# Designing a minibinder against an NFACT RNA binding domain

The target is an NFACT RNA binding domain-containing protein from Bacillota.

Target sequence: MANFQKKLRKKQYWFHVKDIPGSHVILQTTEPTDAEIQEAAEIAAYYSKAQSSAHVQVDYVEVKRVKKPNGAKPGFVIYTGQNSIEVTPQPNKIDQMKL

Starting binder sequence: QSPSYRVYVNLFRVGGRLPVSVMLNPGEEQKGKAKEFTKEDYEKLPPEVKEALKEIVKDNLEIEAFKKLKEIIQ

This is the structural model for those sequences.
């Protein structure tokens, strides 16, 4: 079998705290690592109404699965097929990641 | 009357790479930690960060905050 490299397309993964107001976080990568998922979820948890909680549920999914229903208020979206991760916001770690 | 819709952007190096994480319309308690993102802010960014933002907004028209970000960076 000839050795070849399949070109991988970058995807966008959307992260948002579950059922609580918060920020939209996009991670753009070909395949997210566990560390990247953890870090993006920590960012979403920190920039949310749950920023002081020790146990924050964060949903993530490819952004193509995120839709704004017709007539919905600005900022309201629905999504399906998500994964969930529990994180604790890490302010000092997040500050070190800022550009 | 134009609606008041402000875009707040924080940019992060996730996993040691330059992925861009965008945050929009933070809650009241977050306003002191963020400032409104402007065209001038965009123009000062490194080229690879600008390209990442363009890619993010290109396919993220379902999320209102990213529609607004696209308008800013055009």
């Amino acid at each position: 079998m000839a050795n070849f490299q399949k070109k991988l397309r970058k995807k966008q993964y959307w992260f948002h705290v579950k059922d609580i107001p918060g920020s939209h976080v996009i991670l753009q990568t070909t395949e997210p690592t566990d560390a990247e998922i953890q870090e993006a979820a920590e960012i979403a948890a920190y920039y949310s109404k749950a920023q002081s909680s020790a146990h924050v549920q964060v949903d993530y999914v490819e952004v193509k699965r995120v839709k704004k229903p017709n007539g919905a208020k600005p900022g309201f979206v629905i999504y399906t097929g998500q994964n969930s991760i529990e994180v604790t916001p890490q302010p000092n770690k997040i500050d070190q990641m800022k550009l | 009357q134009s609606p008041s819709y402000r875009v707040y952007v924080n940019l992060f190096r996730v996993g040691g790479r330059l992925p861009v994480s965008v945050m929009l319309n933070p809650g009241e308690e977050q306003k002191g930690k963020a400032k409104e993102f402007t065209k001038e802010d965009y123009e000062k960014l490194p080229p690879e960060v600008k390209e990442a933002l363009k890619e993010i907004v290109k396919d993220n028209l379902e999320i209102e905050a990213f529609k607004k970000l696209k308008e800013i960076i055009q």

All structures and outcomes here are computed predictions, untested by experiment.

## The first strand and the later helices

Is a candidate with L11S, F12I and L24G predicted to be worse at binding? The binder's Leu11 pairs backbones with target Leu99, Phe12 nestles among target Ile43, Tyr47, Ile94, Met97 and Lys98, and Leu24 grazes target Ser23 and His24. Yes, it is predicted to be far worse. No reliable binding pose emerges. Losing the aromatic ring is a plausible cause, though the edits cannot be separated.

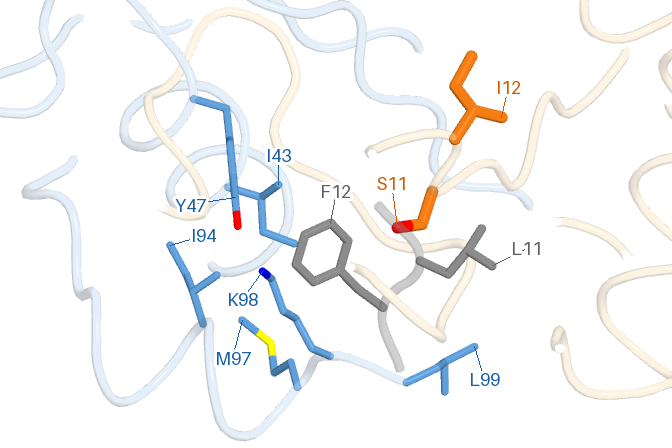
F12I and L11S laid onto the earlier pose near target Ile43, Tyr47 and Leu99, with old side chains gray, new ones orange and target residues blue. Dashes in these pictures mark polar contacts in a single prediction; the discussion ignores those that don't recur across predictions.

Would A52K, in the binder's third helix where Ala52 brushes target Gln28, make predicted binding weaker or stronger? Probably neither; the predictions are roughly equal. The lysine hydrogen-bonds to Gln28 but approaches the positive charge of target Lys10, so the effects may cancel. The parent sequence stays.

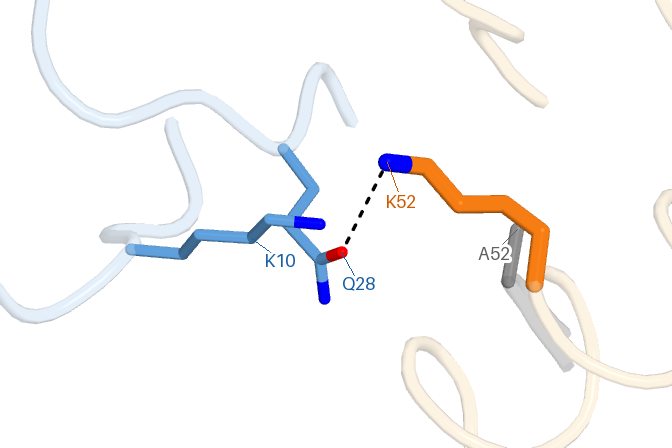
A52K beside target Lys10 and Gln28.

Gain, loss or no change from L24V, I63V and F66E? The binder's Leu24 is peripheral, while Ile63 rests against target Trp14, His24 and Val66, and Phe66 against target His24 and Ile26. A large predicted loss. The new Val63 keeps only His24, and Glu66 finds no lasting partner. Smaller or charged side chains probably cover this largely nonpolar patch poorly.

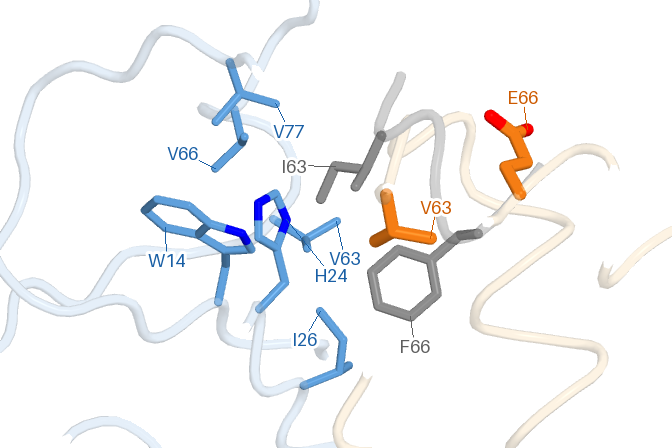
I63V and F66E near target Trp14, His24, Ile26 and Val66.

Would ordering R13V give me a better binder? Arg13, in the binder's first strand, pairs backbones with target Met97 and leans on target Leu99. Yes, a better one is predicted, and it becomes the parent sequence. Valine keeps both interactions, while the binder's first helix picks up target Pro21, Lys49 and Gln51 and some contacts elsewhere fade. Valine's preference for strands may steady the pairing.

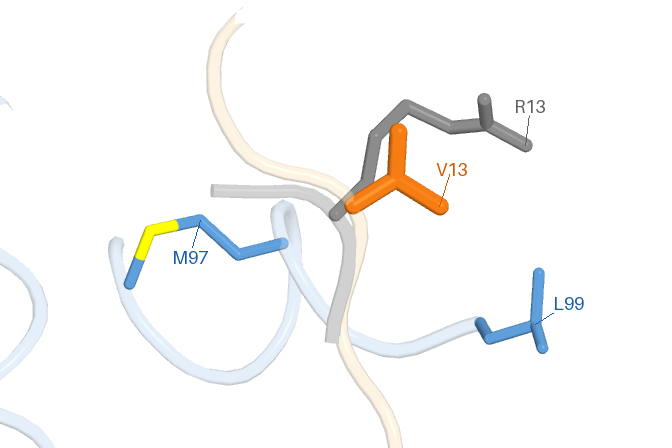
R13V with target Met97 and Leu99.

## The second strand and its neighbours

How does S21A affect recognition, given that Ser21 in the binder's second strand hydrogen-bonds to target Ser23? Recognition is predicted to suffer, so the edit is dropped. Alanine only skims target Ile26, Leu27 and Ile43, and the binder's Val22 now pairs with Ile26. The hydroxyl may help keep the two proteins' strands aligned.

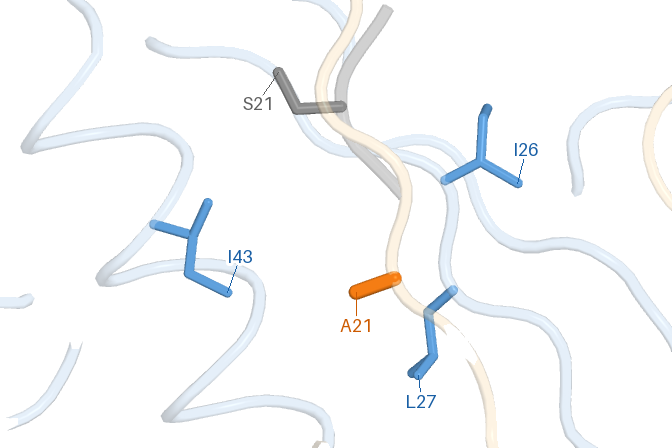
S21A near target Ile26, Leu27 and Ile43, with the old binder laid onto the new pose.

Is I56G expected to make the binder less sticky? Ile56, in its third helix, lies against target Ile26. Yes, much less sticky in the model. Glycine hardly reaches target Gln12 and Gln28, and the Ile26 contact disappears. This single edit probably both removes hydrophobic packing and loosens the helix.

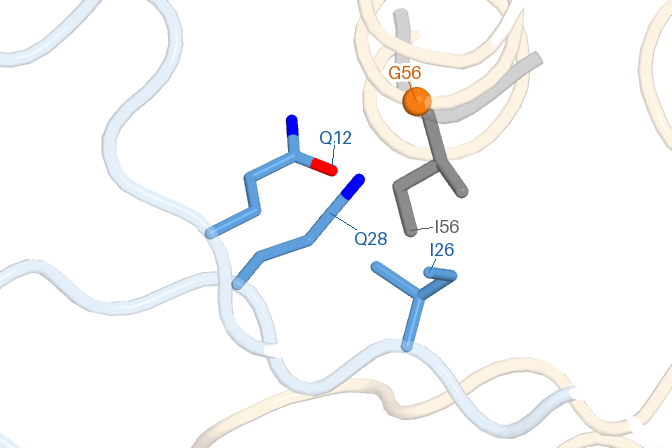
I56G near target Gln12, Ile26 and Gln28.

Is a candidate with R17Q, E29Q and V49I worse than the parent sequence? The binder's Arg17 touches target Leu27, hydrogen-bonds to Thr29 and forms a salt bridge with Glu36. Its Glu29 meets target Lys49 and Gln51, and its Val49 meets target Leu99. Yes, the prediction is far worse. Gln17 only grazes Glu36, Gln29 has no stable partner, and Ile49 scarcely reaches Leu99. The strand pairing also slips, with target Ile26 switching from binder Val20 to Val22. The lost salt bridge is one suspect among several.

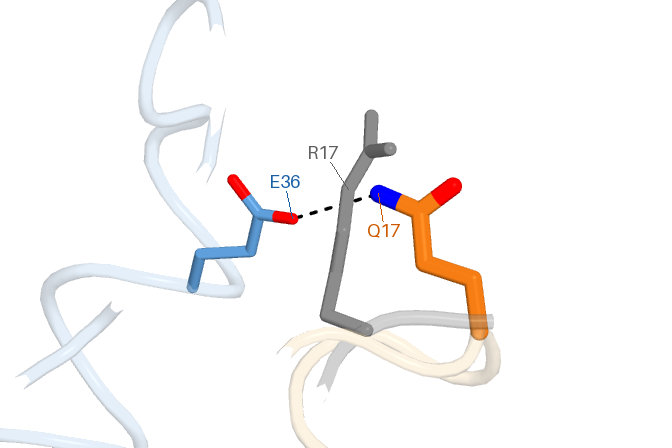
R17Q near target Glu36, with the old binder laid onto the new pose.

Would a candidate with F12H, D59S and N60D be predicted to bind weaker or stronger? The binder's Phe12 fills the pocket around target Ile43 and Tyr47. Its loop residues Asp59 and Asn60 hydrogen-bond to target Gln12, and Asn60 also touches target Ile26. Far weaker, the model predicts. It cannot place this candidate with confidence. Polar histidine may suit the greasy pocket badly, although the loop edits could contribute.

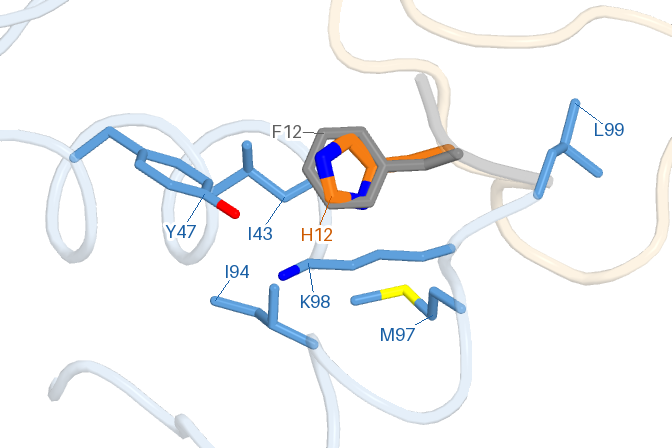
F12H with target Ile43, Tyr47, Ile94 and Met97.

Gain, loss or no change from P19V, where the binder's second strand sits against target Leu27? A predicted gain, making this the new parent sequence. Valine keeps Leu27, and the binder's Ile56 adds a contact with target Gln28. The contacts explain little, but valine generally fits a regular strand better than proline, which lacks a backbone NH.

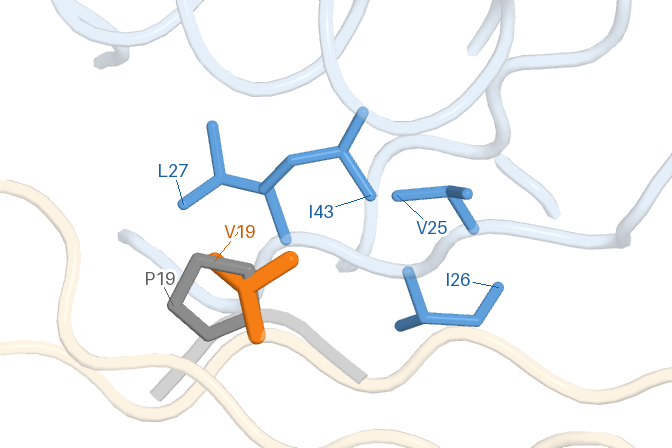
P19V near target Val25, Ile26, Leu27 and Ile43.

Would ordering M23E improve on what I have? The binder's Met23, further along that strand, touches target Ser23 and Tyr47. No, the model expects an equivalent binder, and methionine stays. Glutamate gives up Tyr47 but touches target Gly22 and hydrogen-bonds to Ser23, apparently an even trade.

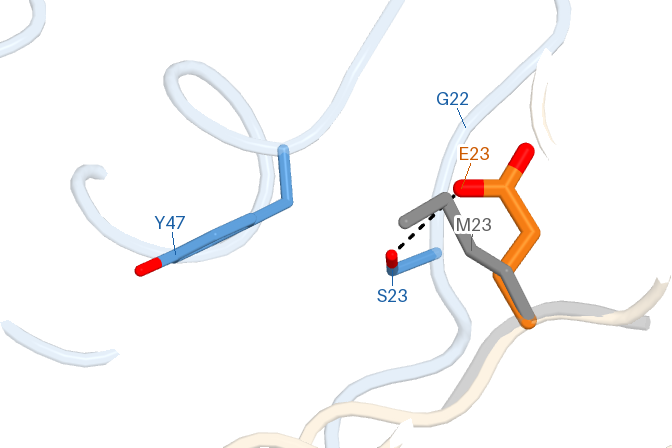
M23E with target Gly22, Ser23 and Tyr47.

## The rim and the strand edge

What do V13T, E62D and A65V do to recognition? The binder's Val13 contacts target Met97 and Leu99, Glu62 hydrogen-bonds to the backbone of target Lys68, and Ala65 brushes target His24. Predicted recognition suffers. Thr13 keeps valine's contacts, but the shorter Asp62 loses the hydrogen bond, and Val65 settles against His24 as the binder's Ile63 leaves it. The rearranged loop may be responsible, though no edit is isolated.

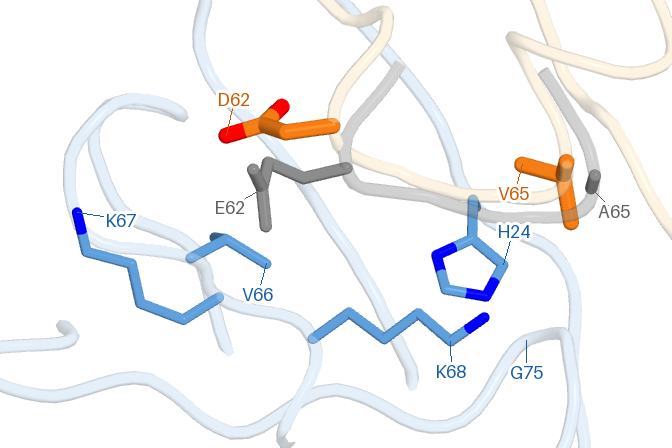
E62D and A65V near target His24, Val66 and Lys68.

With S21T, V22S and E29T, does the modelled binder become less sticky? Its Ser21 hydrogen-bonds to target Ser23, Val22 pairs backbones with target His24, and Glu29 has a backbone hydrogen bond to target Gln51. Yes, less sticky by prediction. The backbone bonds survive, but Thr21 rests on target Val25 without the Ser23 bond, and binder Met23 and Ala34 lose target Tyr47. Together with S21A, this suggests that serine's particular fit matters.

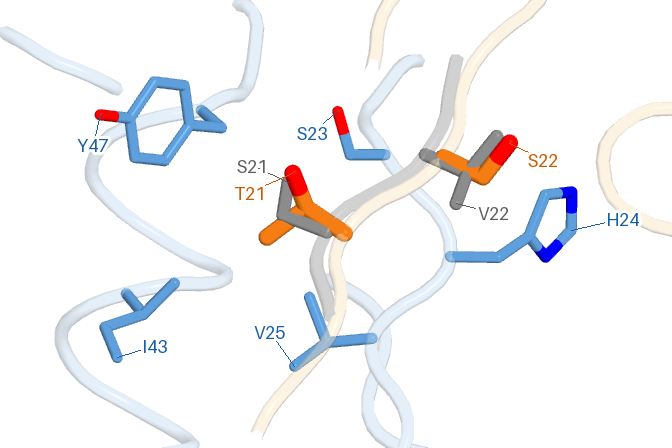
S21T and V22S near target Ser23, His24, Val25 and Tyr47.

Is V22A expected to be worse at binding, given that the binder's Val22 pairs with target His24? No, it is predicted to be equivalent, and the parent sequence stands. Alanine preserves the backbone pairing, which seems not to need valine's bulk.

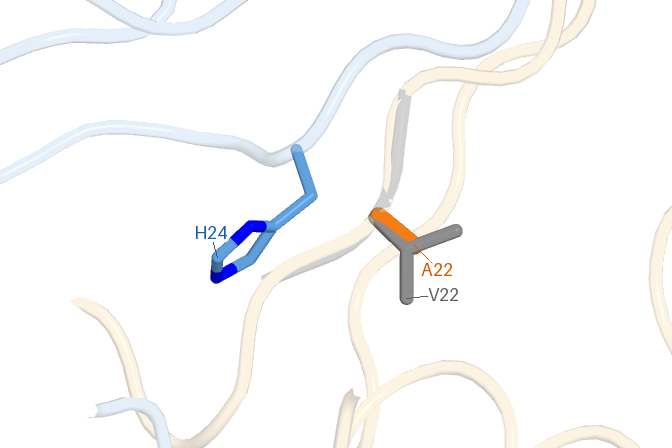
V22A beside target His24.

Would a candidate combining V22A with Q30I and A52K be expected to bind weaker or stronger? The binder's Val22 pairs with target His24, Gln30 in its first helix touches target Pro21 and Ser48, and Ala52 has no persistent partner. Stronger, by prediction, and all three edits are carried forward. Ala22 keeps the pairing, Lys52 stays clear of the target, and Ile30 lies against target Tyr47 and Ser48. Since the other two edits were neutral alone (A52K on an earlier parent), hydrophobic contact from Ile30 is the likeliest explanation, though Q30I is never tried by itself.

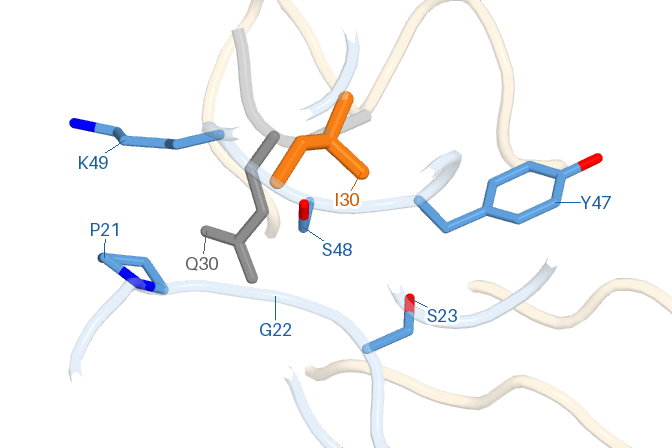
Q30I near target Pro21, Tyr47 and Ser48.

Gain, loss or no change from V14F, A22E and E55Q? The binder's Val14 sits against target Glu36 and Glu39, Ala22 pairs with target His24, and Glu55 hydrogen-bonds to target Gln28. A large predicted loss. Phe14 additionally reaches target Ala40 and Met97, and Glu22 keeps the pairing, but Gln55 loses its hydrogen bond and binder Glu62 lets go of target Lys67 and Lys68. The bulky ring or the new charge at the strand edge may strain the fit despite the added contacts.

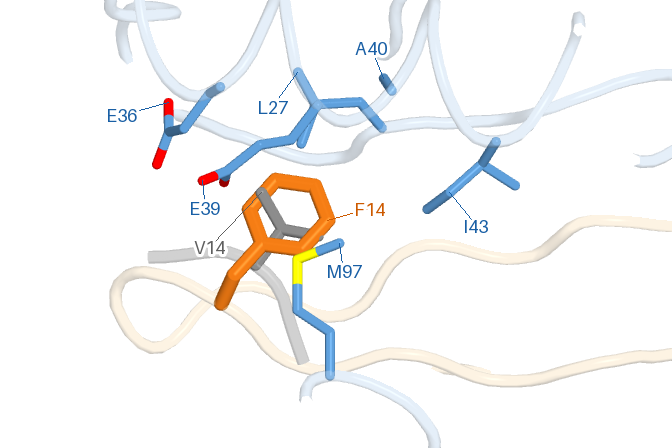
V14F among target Glu36, Glu39, Ala40 and Met97.

Would ordering N10E, M23E and E64D together give me a better binder? The binder's Asn10 touches target Tyr47, Met23 touches target Gly22 and Ser23, and Glu64 meets target Pro74 and forms a salt bridge with Lys68. No, an equivalent one is predicted, so the edits are left behind. Those contacts persist, Glu23 hydrogen-bonds to Ser23, and Asp64 bonds to the backbone of target Gly75. Losses elsewhere, including binder Glu29's salt bridge with target Lys49, may offset these additions.

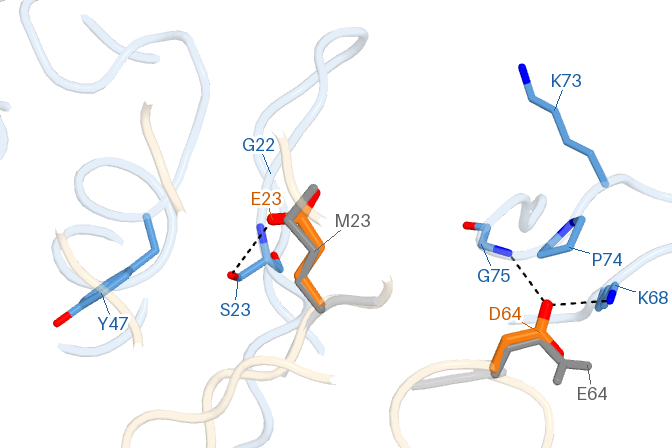
E64D and M23E near target Gly22, Ser23, Lys68 and Gly75.

## What this target wants from a binder

The best design carries R13V, P19V, V22A, Q30I and A52K. It is predicted to bind far better than the starting sequence, with a confidently modelled interface.

Final binder sequence: QSPSYRVYVNLFVVGGRLVVSAMLNPGEEIKGKAKEFTKEDYEKLPPEVKEKLKEIVKDNLEIEAFKKLKEIIQ

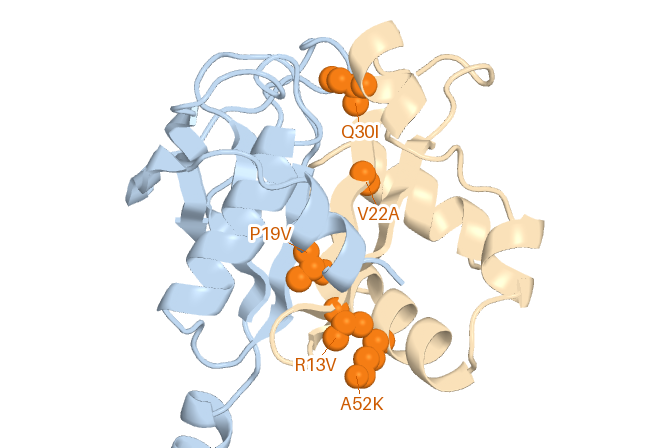
The final complex, with the target pale blue, the binder pale orange and side chains that differ from the start as orange spheres.

The predictions favor two binder strands that pair with the target's backbone: Leu11 and Val13 with target Leu99 and Met97, and Val20 and Ala22 with target Ile26 and His24. Strand-friendly valines at binder positions 13 and 19 each help on their own, and serine is preferred at 21, facing target Ser23.

They also favor substantial hydrophobic side chains: Phe12 in the pocket around target Ile43 and Tyr47, Ile30 on that tyrosine, Ile56 on target Ile26, and Ile63 and Phe66 around target His24. Of these, only Ile56 is tested by a single edit. Charge appears useful where it finds a partner, with binder Arg17 facing target Glu36, and binder Glu29, Glu62 and Glu64 facing target Lys49, Lys67 and Lys68.

The predictions argue against shrinking the hydrophobic anchors or making them polar, against disturbing the strand alignment, and more tentatively against bulk at binder position 14 or charge at 22. Binder positions 23 and 52 tolerate change, but extra hydrogen bonds there bring no predicted benefit.